# Side-chain swaps in a minibinder against a PPOX class oxidoreductase

The starting design was a 78-residue minibinder, modelled with its first two strands and first helix lying against a PPOX class F420-dependent oxidoreductase from Chloroflexota.

Target sequence: MHFRHHRARCRDQTAGWLHPRRCGNHPGLPRRANARSFHPPPRSFTVKNFPEDFRDLLKDETKAFLFLATIMPDGSPQVTPIWFNADDEHILINTNEGRVKDRNILADPRVALVIQDPATPYRYLQIRGEVVARATEGADEHINTLSLKYDGKPWPYRAEQKRVIYKIRPRHYDQH

Starting binder sequence: MKDLRVYVVIDGDEPVPMFRREAESREELRELIREALERIAPAVVELVSKVFGVPYTFEADLEEVNGTPILYLDIKRK

The binder's strands laid Val8, Ile10, Val16, Met18 and Phe19 over a hydrophobic surface formed by target Phe65, Phe67, Val79 and Pro81. Its helix ran past target Val114, Gln116, Pro121, Tyr122 and Tyr124, while binder Arg5 and Arg20 made salt bridges with target Asp151. Nothing was measured: all structures and outcomes here are computed predictions.

## 1. Arg5Phe and Asp61Glu

With Arg5Phe and Asp61Glu, the predicted interaction lost strength against the starting design. Binder Arg5 had paired with target Asp151, and binder Asp61 with target Arg4; the variant had no reliable placement. Phenylalanine cannot form a salt bridge, a plausible cost, but neither swap was tested alone.

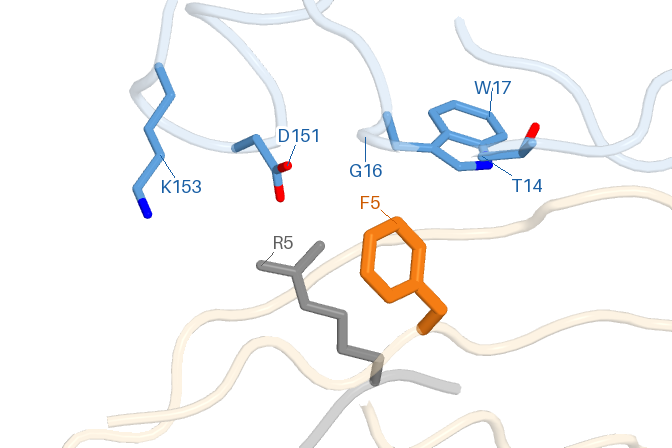
Arg5Phe, with the old side chain gray, the new one orange and target residues, including Asp151 and Lys153, blue. The close-ups each come from a single predicted structure, whose polar contacts are dashed; the text follows the consensus of the predictions, so the two can differ.

## 2. Arg21Leu

For Arg21Leu, the predicted outcome was a loss of affinity. The arginine, on the second strand, had only grazed target Pro118, and the variant could not be docked convincingly. So marginal a contact does not explain the loss.

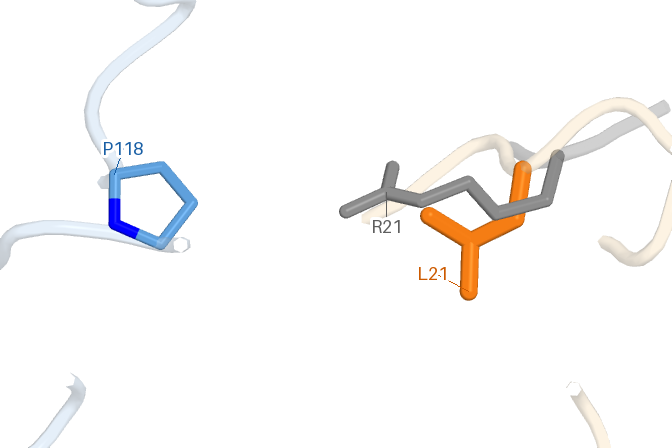
Arg21Leu beside target Pro118, with the variant laid onto the earlier pose.

## 3. Ile40His

The Ile40His variant's affinity was estimated to be close to that of the working design, which was retained. This helix isoleucine had lightly brushed target Phe65 and Pro121. The new pose was uncertain, so the tie says little about whether histidine fits there.

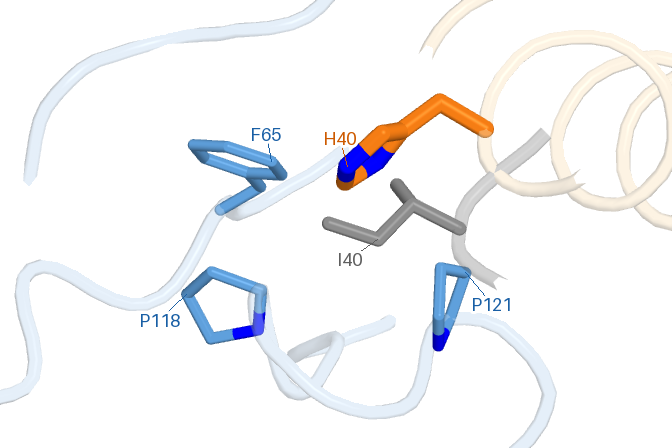
Ile40His near target Phe65, Pro118 and Pro121.

## 4. Met18Leu and Arg39Leu

Per the model, Met18Leu with Arg39Leu probably impaired recognition of the target. Binder Met18 had rested on target Phe65 and Phe67, and binder Arg39 had hydrogen-bonded to the backbone of target Ala119. No dependable pose emerged. Leucine lacks both methionine's flexibility and arginine's donors, so either swap could have hurt.

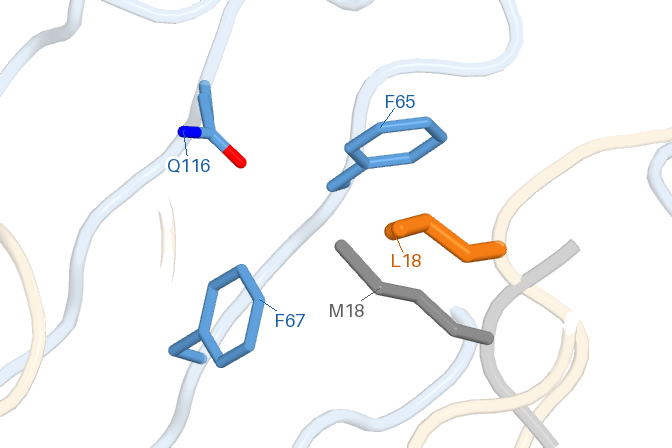
Met18Leu with target Phe65, Phe67 and Gln116.

## 5. Ile10Glu and Asp61Glu

The design carrying Ile10Glu and Asp61Glu made a weaker predicted interaction than the working design, and its position was unresolved. Binder Ile10 had lain against target Val79, where a carboxylate would probably be costly to bury. Lengthening binder Asp61 may also have disturbed its pairing with target Arg4.

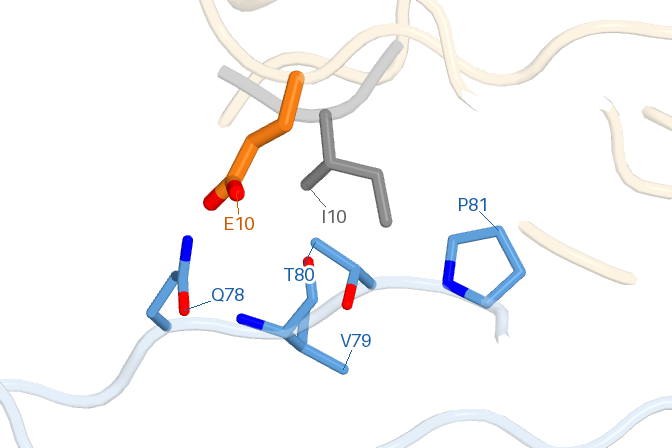
Ile10Glu, overlaid on the earlier pose, beside target Gln78, Val79, Thr80 and Pro81.

## 6. Val9Phe and Pro42Val

Val9Phe with Pro42Val brought a predicted drop in affinity. Binder Val9 had made no lasting target contact, and binder Pro42 had scarcely reached target Tyr122. With no trustworthy pose for the variant, the contacts leave this unexplained.

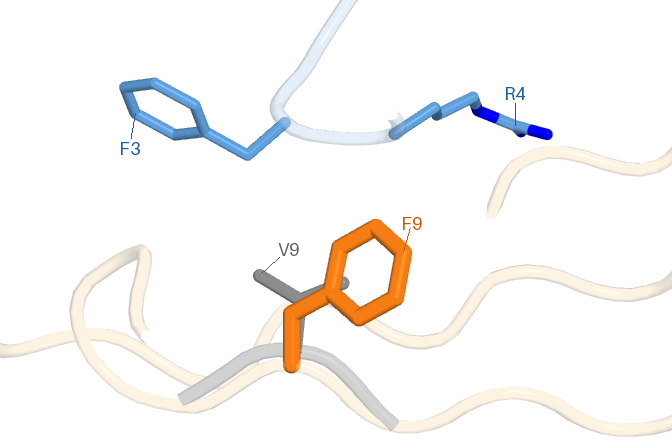
Val9Phe, superimposed on the earlier pose, with target Phe3 and Arg4.

## 7. Pro17Val

Affinity after Pro17Val was estimated to be lower than the working design's. The proline had only skimmed target Trp83, and the variant found no clear seat. Perhaps proline's restricted backbone helped shape the second strand.

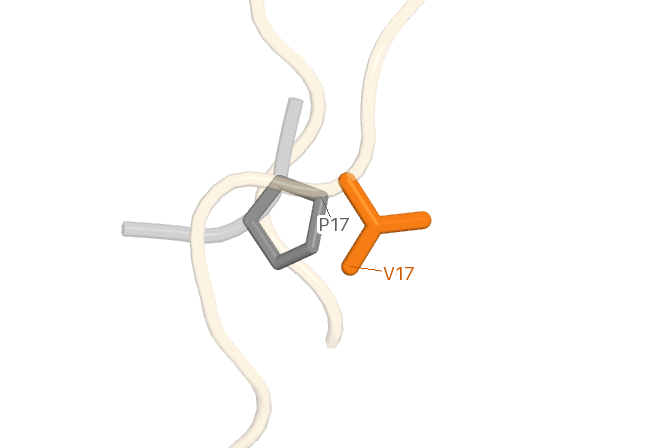
Pro17Val, with no target residue close enough to be drawn.

## 8. Pro15Ile and Val16Tyr

In the model, Pro15Ile with Val16Tyr probably weakened recognition, leaving the starting sequence as the working design. Binder Pro15 had leaned on target Phe3 and Arg4, and binder Val16 on target Pro81. The variant's placement was doubtful; an altered loop or an oversized tyrosine could be responsible.

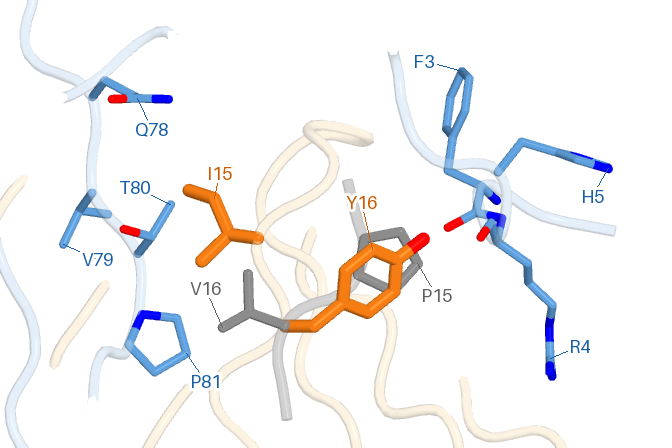
Pro15Ile and Val16Tyr, laid onto the earlier pose, near target Phe3, Arg4 and Pro81.

## 9. Val44Thr

With Val44Thr, the predicted interaction gained greatly in strength, and this became the working design. The helix valine had packed against target Phe67. Threonine, nearly the same shape, kept that contact and added a hydrogen bond to target Gln116, which probably helped fix the helix in place. The binder also shifted: its Ile10 gained target Phe67, Thr80 and Pro81, while its Phe52 left target Pro77.

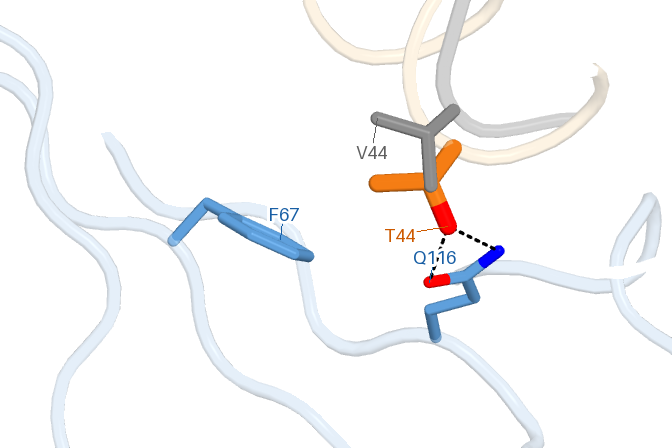
Val44Thr with target Phe67 and Gln116.

## 10. Ala43Ile

The prediction for Ala43Ile was a large loss of affinity. Binder Ala43 had nestled against target Pro121 and Tyr122, and the variant could no longer be placed reliably. The helix probably approaches those rings too closely to admit a branched side chain.

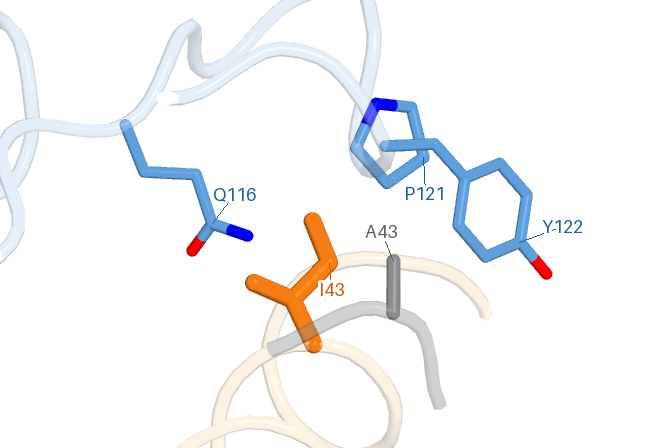
Ala43Ile with target Gln116, Pro121 and Tyr122.

## 11. Ile40Gly

The Ile40Gly design's estimated affinity fell far below that of the working design, with no well-defined pose. Binder Ile40 had made only glancing contact with target Phe65, Gln116, Pro118 and Pro121. That seems too little to explain the drop, so glycine may also have destabilized the helix.

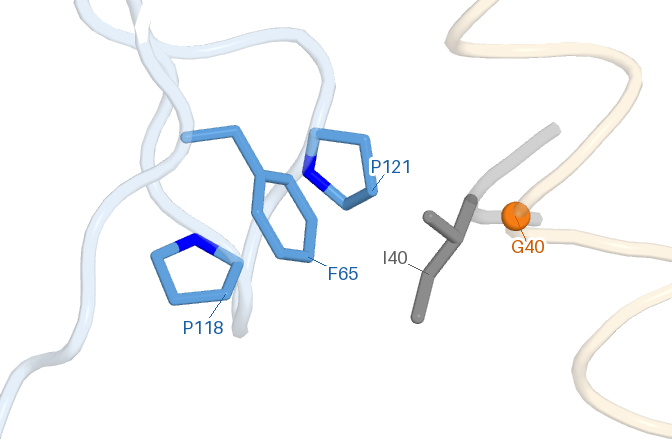
Ile40Gly near target Phe65, Pro118 and Pro121.

## 12. Val9Ser and Asp13Glu

Per the model, Val9Ser with Asp13Glu probably enhanced recognition, and both were carried forward. Binder Ser9, like the valine, made no persistent target contact. In the binder's loop, Glu13 still brushed target Gln78 and Thr80 but no longer Lys101. Binder Val16 gained packing on target Trp83, which may have helped, though neither swap can be credited alone.

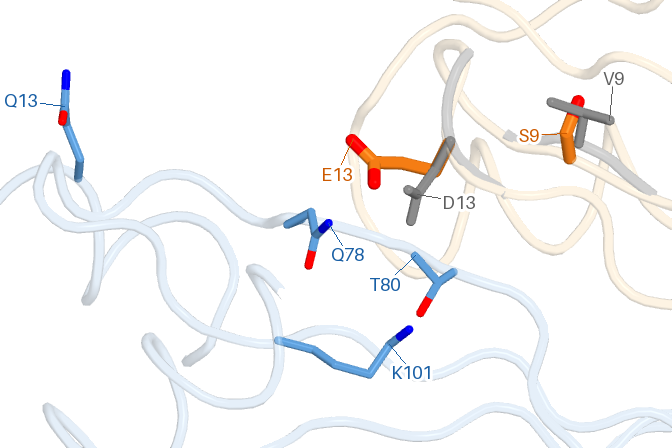
Asp13Glu and Val9Ser with target Gln13, Gln78, Thr80 and Lys101.

## 13. Glu13Arg

Glu13Arg made the modelled interaction much weaker than the working design's. Where glutamate had hardly met the target, arginine packed against its Gln78 and Val100. However, the pose moved, and binder Glu46 lost its hydrogen bond to target Tyr122. Reversing the charge near target Arg99 and Lys101 may have unsettled the wider interface.

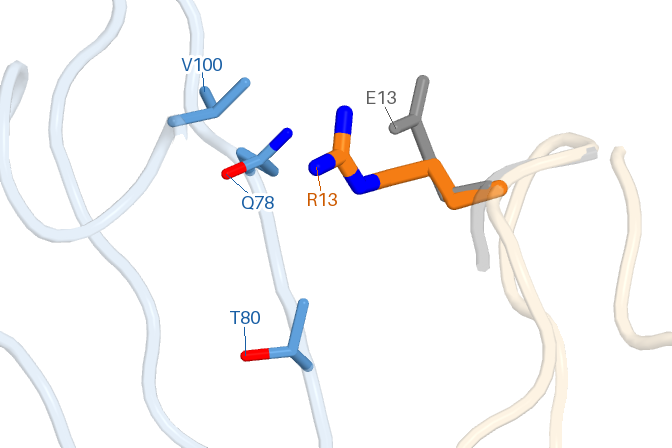
Glu13Arg with target Gln78, Thr80 and Val100, the old binder laid onto the new pose.

## 14. Val8Leu

For Val8Leu, the computed result was a loss of affinity. Leucine kept this first-strand position's contact with target Pro81 and also reached target Phe67. The added contact did not pay, possibly because the longer side chain crowded an already filled patch.

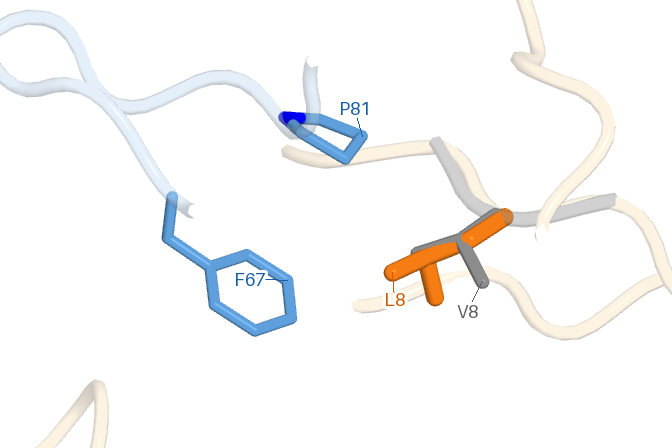
Val8Leu with target Phe67 and Pro81.

## 15. Phe19Met and Leu47Ile

With Phe19Met and Leu47Ile, affinity was estimated to be higher, and both joined the working design. Binder Met19 stayed on target Phe65. Binder Ile47 kept leucine's contacts with target Val114, Gln116 and Tyr124 and added Tyr122, while binder Ile40 settled onto target Phe65. This suggests a closer hydrophobic fit, although each swap's share is unknown.

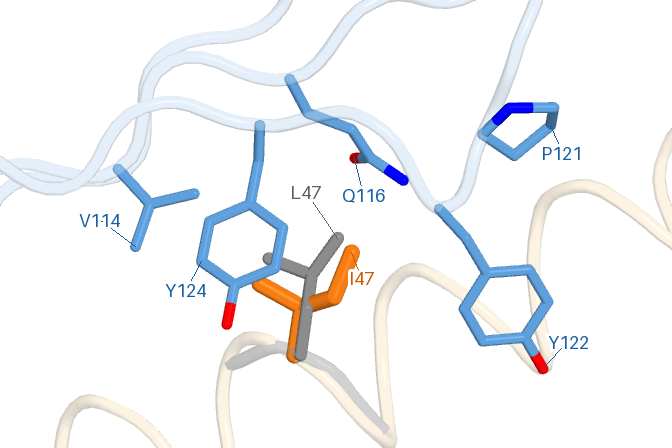
Leu47Ile among target Val114, Gln116, Pro121, Tyr122 and Tyr124.

## 16. Ile10Phe and Val54Ile

According to the model, Ile10Phe with Val54Ile probably left recognition intact, and neither was kept. Binder Phe10 covered target Phe67, Val79, Thr80 and Pro81 as isoleucine had, and binder Ile54 firmed up a faint contact with target Pro77. Any benefit may have been offset as binder Ile40 lost target Phe65 and binder Phe52 lost target Leu113.

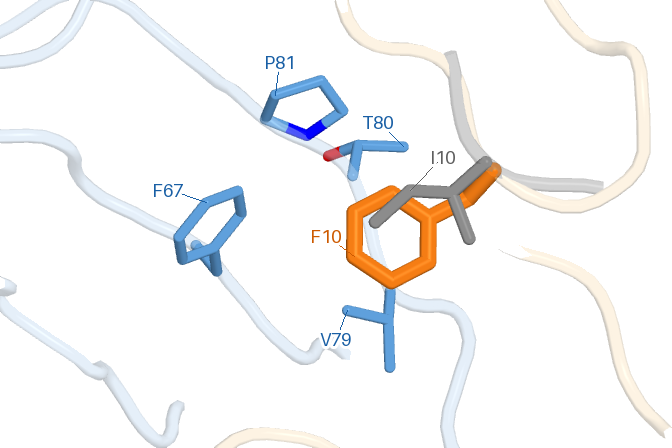
Ile10Phe with target Phe67, Val79, Thr80 and Pro81.

## 17. Pro17Asn and Gly53Met

With Pro17Asn and Gly53Met, the predicted interaction roughly kept its strength, and the working design stood. Binder Asn17 preserved the backbone hydrogen bond to target Trp83, but traded proline's packing on target Trp83 and Asp151 for a hydrogen bond to Asp151. Binder Met53 reached target Gly16 and Trp17, where glycine had made no steady contact. Binder Glu13 also gained packing on target Thr80, and binder Arg20 a hydrogen bond to the target Asp151 backbone. These additions may merely have balanced the lost packing.

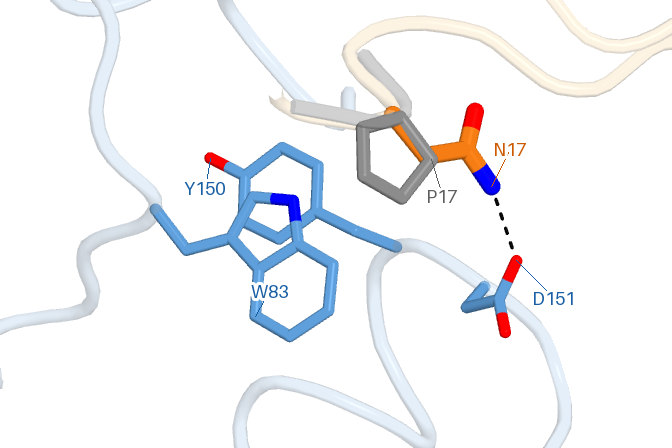
Pro17Asn with target Trp83, Tyr150 and Asp151.

## What this target wants from a binder

The best design came from the fifteenth trial and carried Val9Ser, Asp13Glu, Phe19Met, Val44Thr and Leu47Ile. It was predicted to bind far better than the start, with a confidently modelled interface.

Final binder sequence: MKDLRVYVSIDGEEPVPMMRREAESREELRELIREALERIAPATVEIVSKVFGVPYTFEADLEEVNGTPILYLDIKRK

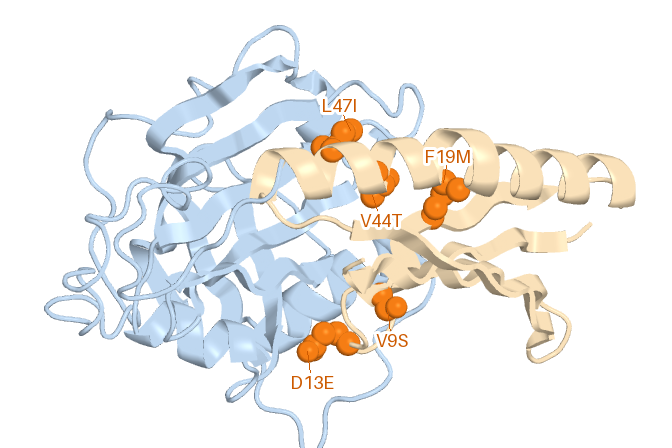
The final complex, with the target pale blue, the binder pale orange and side chains that differ from the start as orange spheres.

The predictions favor a largely hydrophobic face with a well-placed polar group: binder Thr44, packing on target Phe67 while hydrogen-bonding to target Gln116. Around it, they favor a small residue at binder position 43 and aliphatic side chains at 40 and 47, with binder Glu46 bonding to target Tyr122. Binder Val48, Val51 and Phe52 continued the nonpolar cover over the target's strands.

On the binder's strands, the favored set is Val8, Ile10, Val16, Met18 and Met19 over the target surface running from Phe65 and Phe67 to Pro81, with binder Pro17 against target Trp83. At the rim, the final model paired binder Arg5 with target Asp151 and binder Glu13 with target Arg99.

The predictions argue against extra bulk at binder positions 8 and 43, glycine at 40, arginine at 13, valine at 17 and leucine at 21. Removing the charge at 5 or adding one at 10 also looked unfavorable, though only in paired swaps. Added contacts alone were a poor guide, and every predicted gain came from modest changes in side-chain shape or polarity.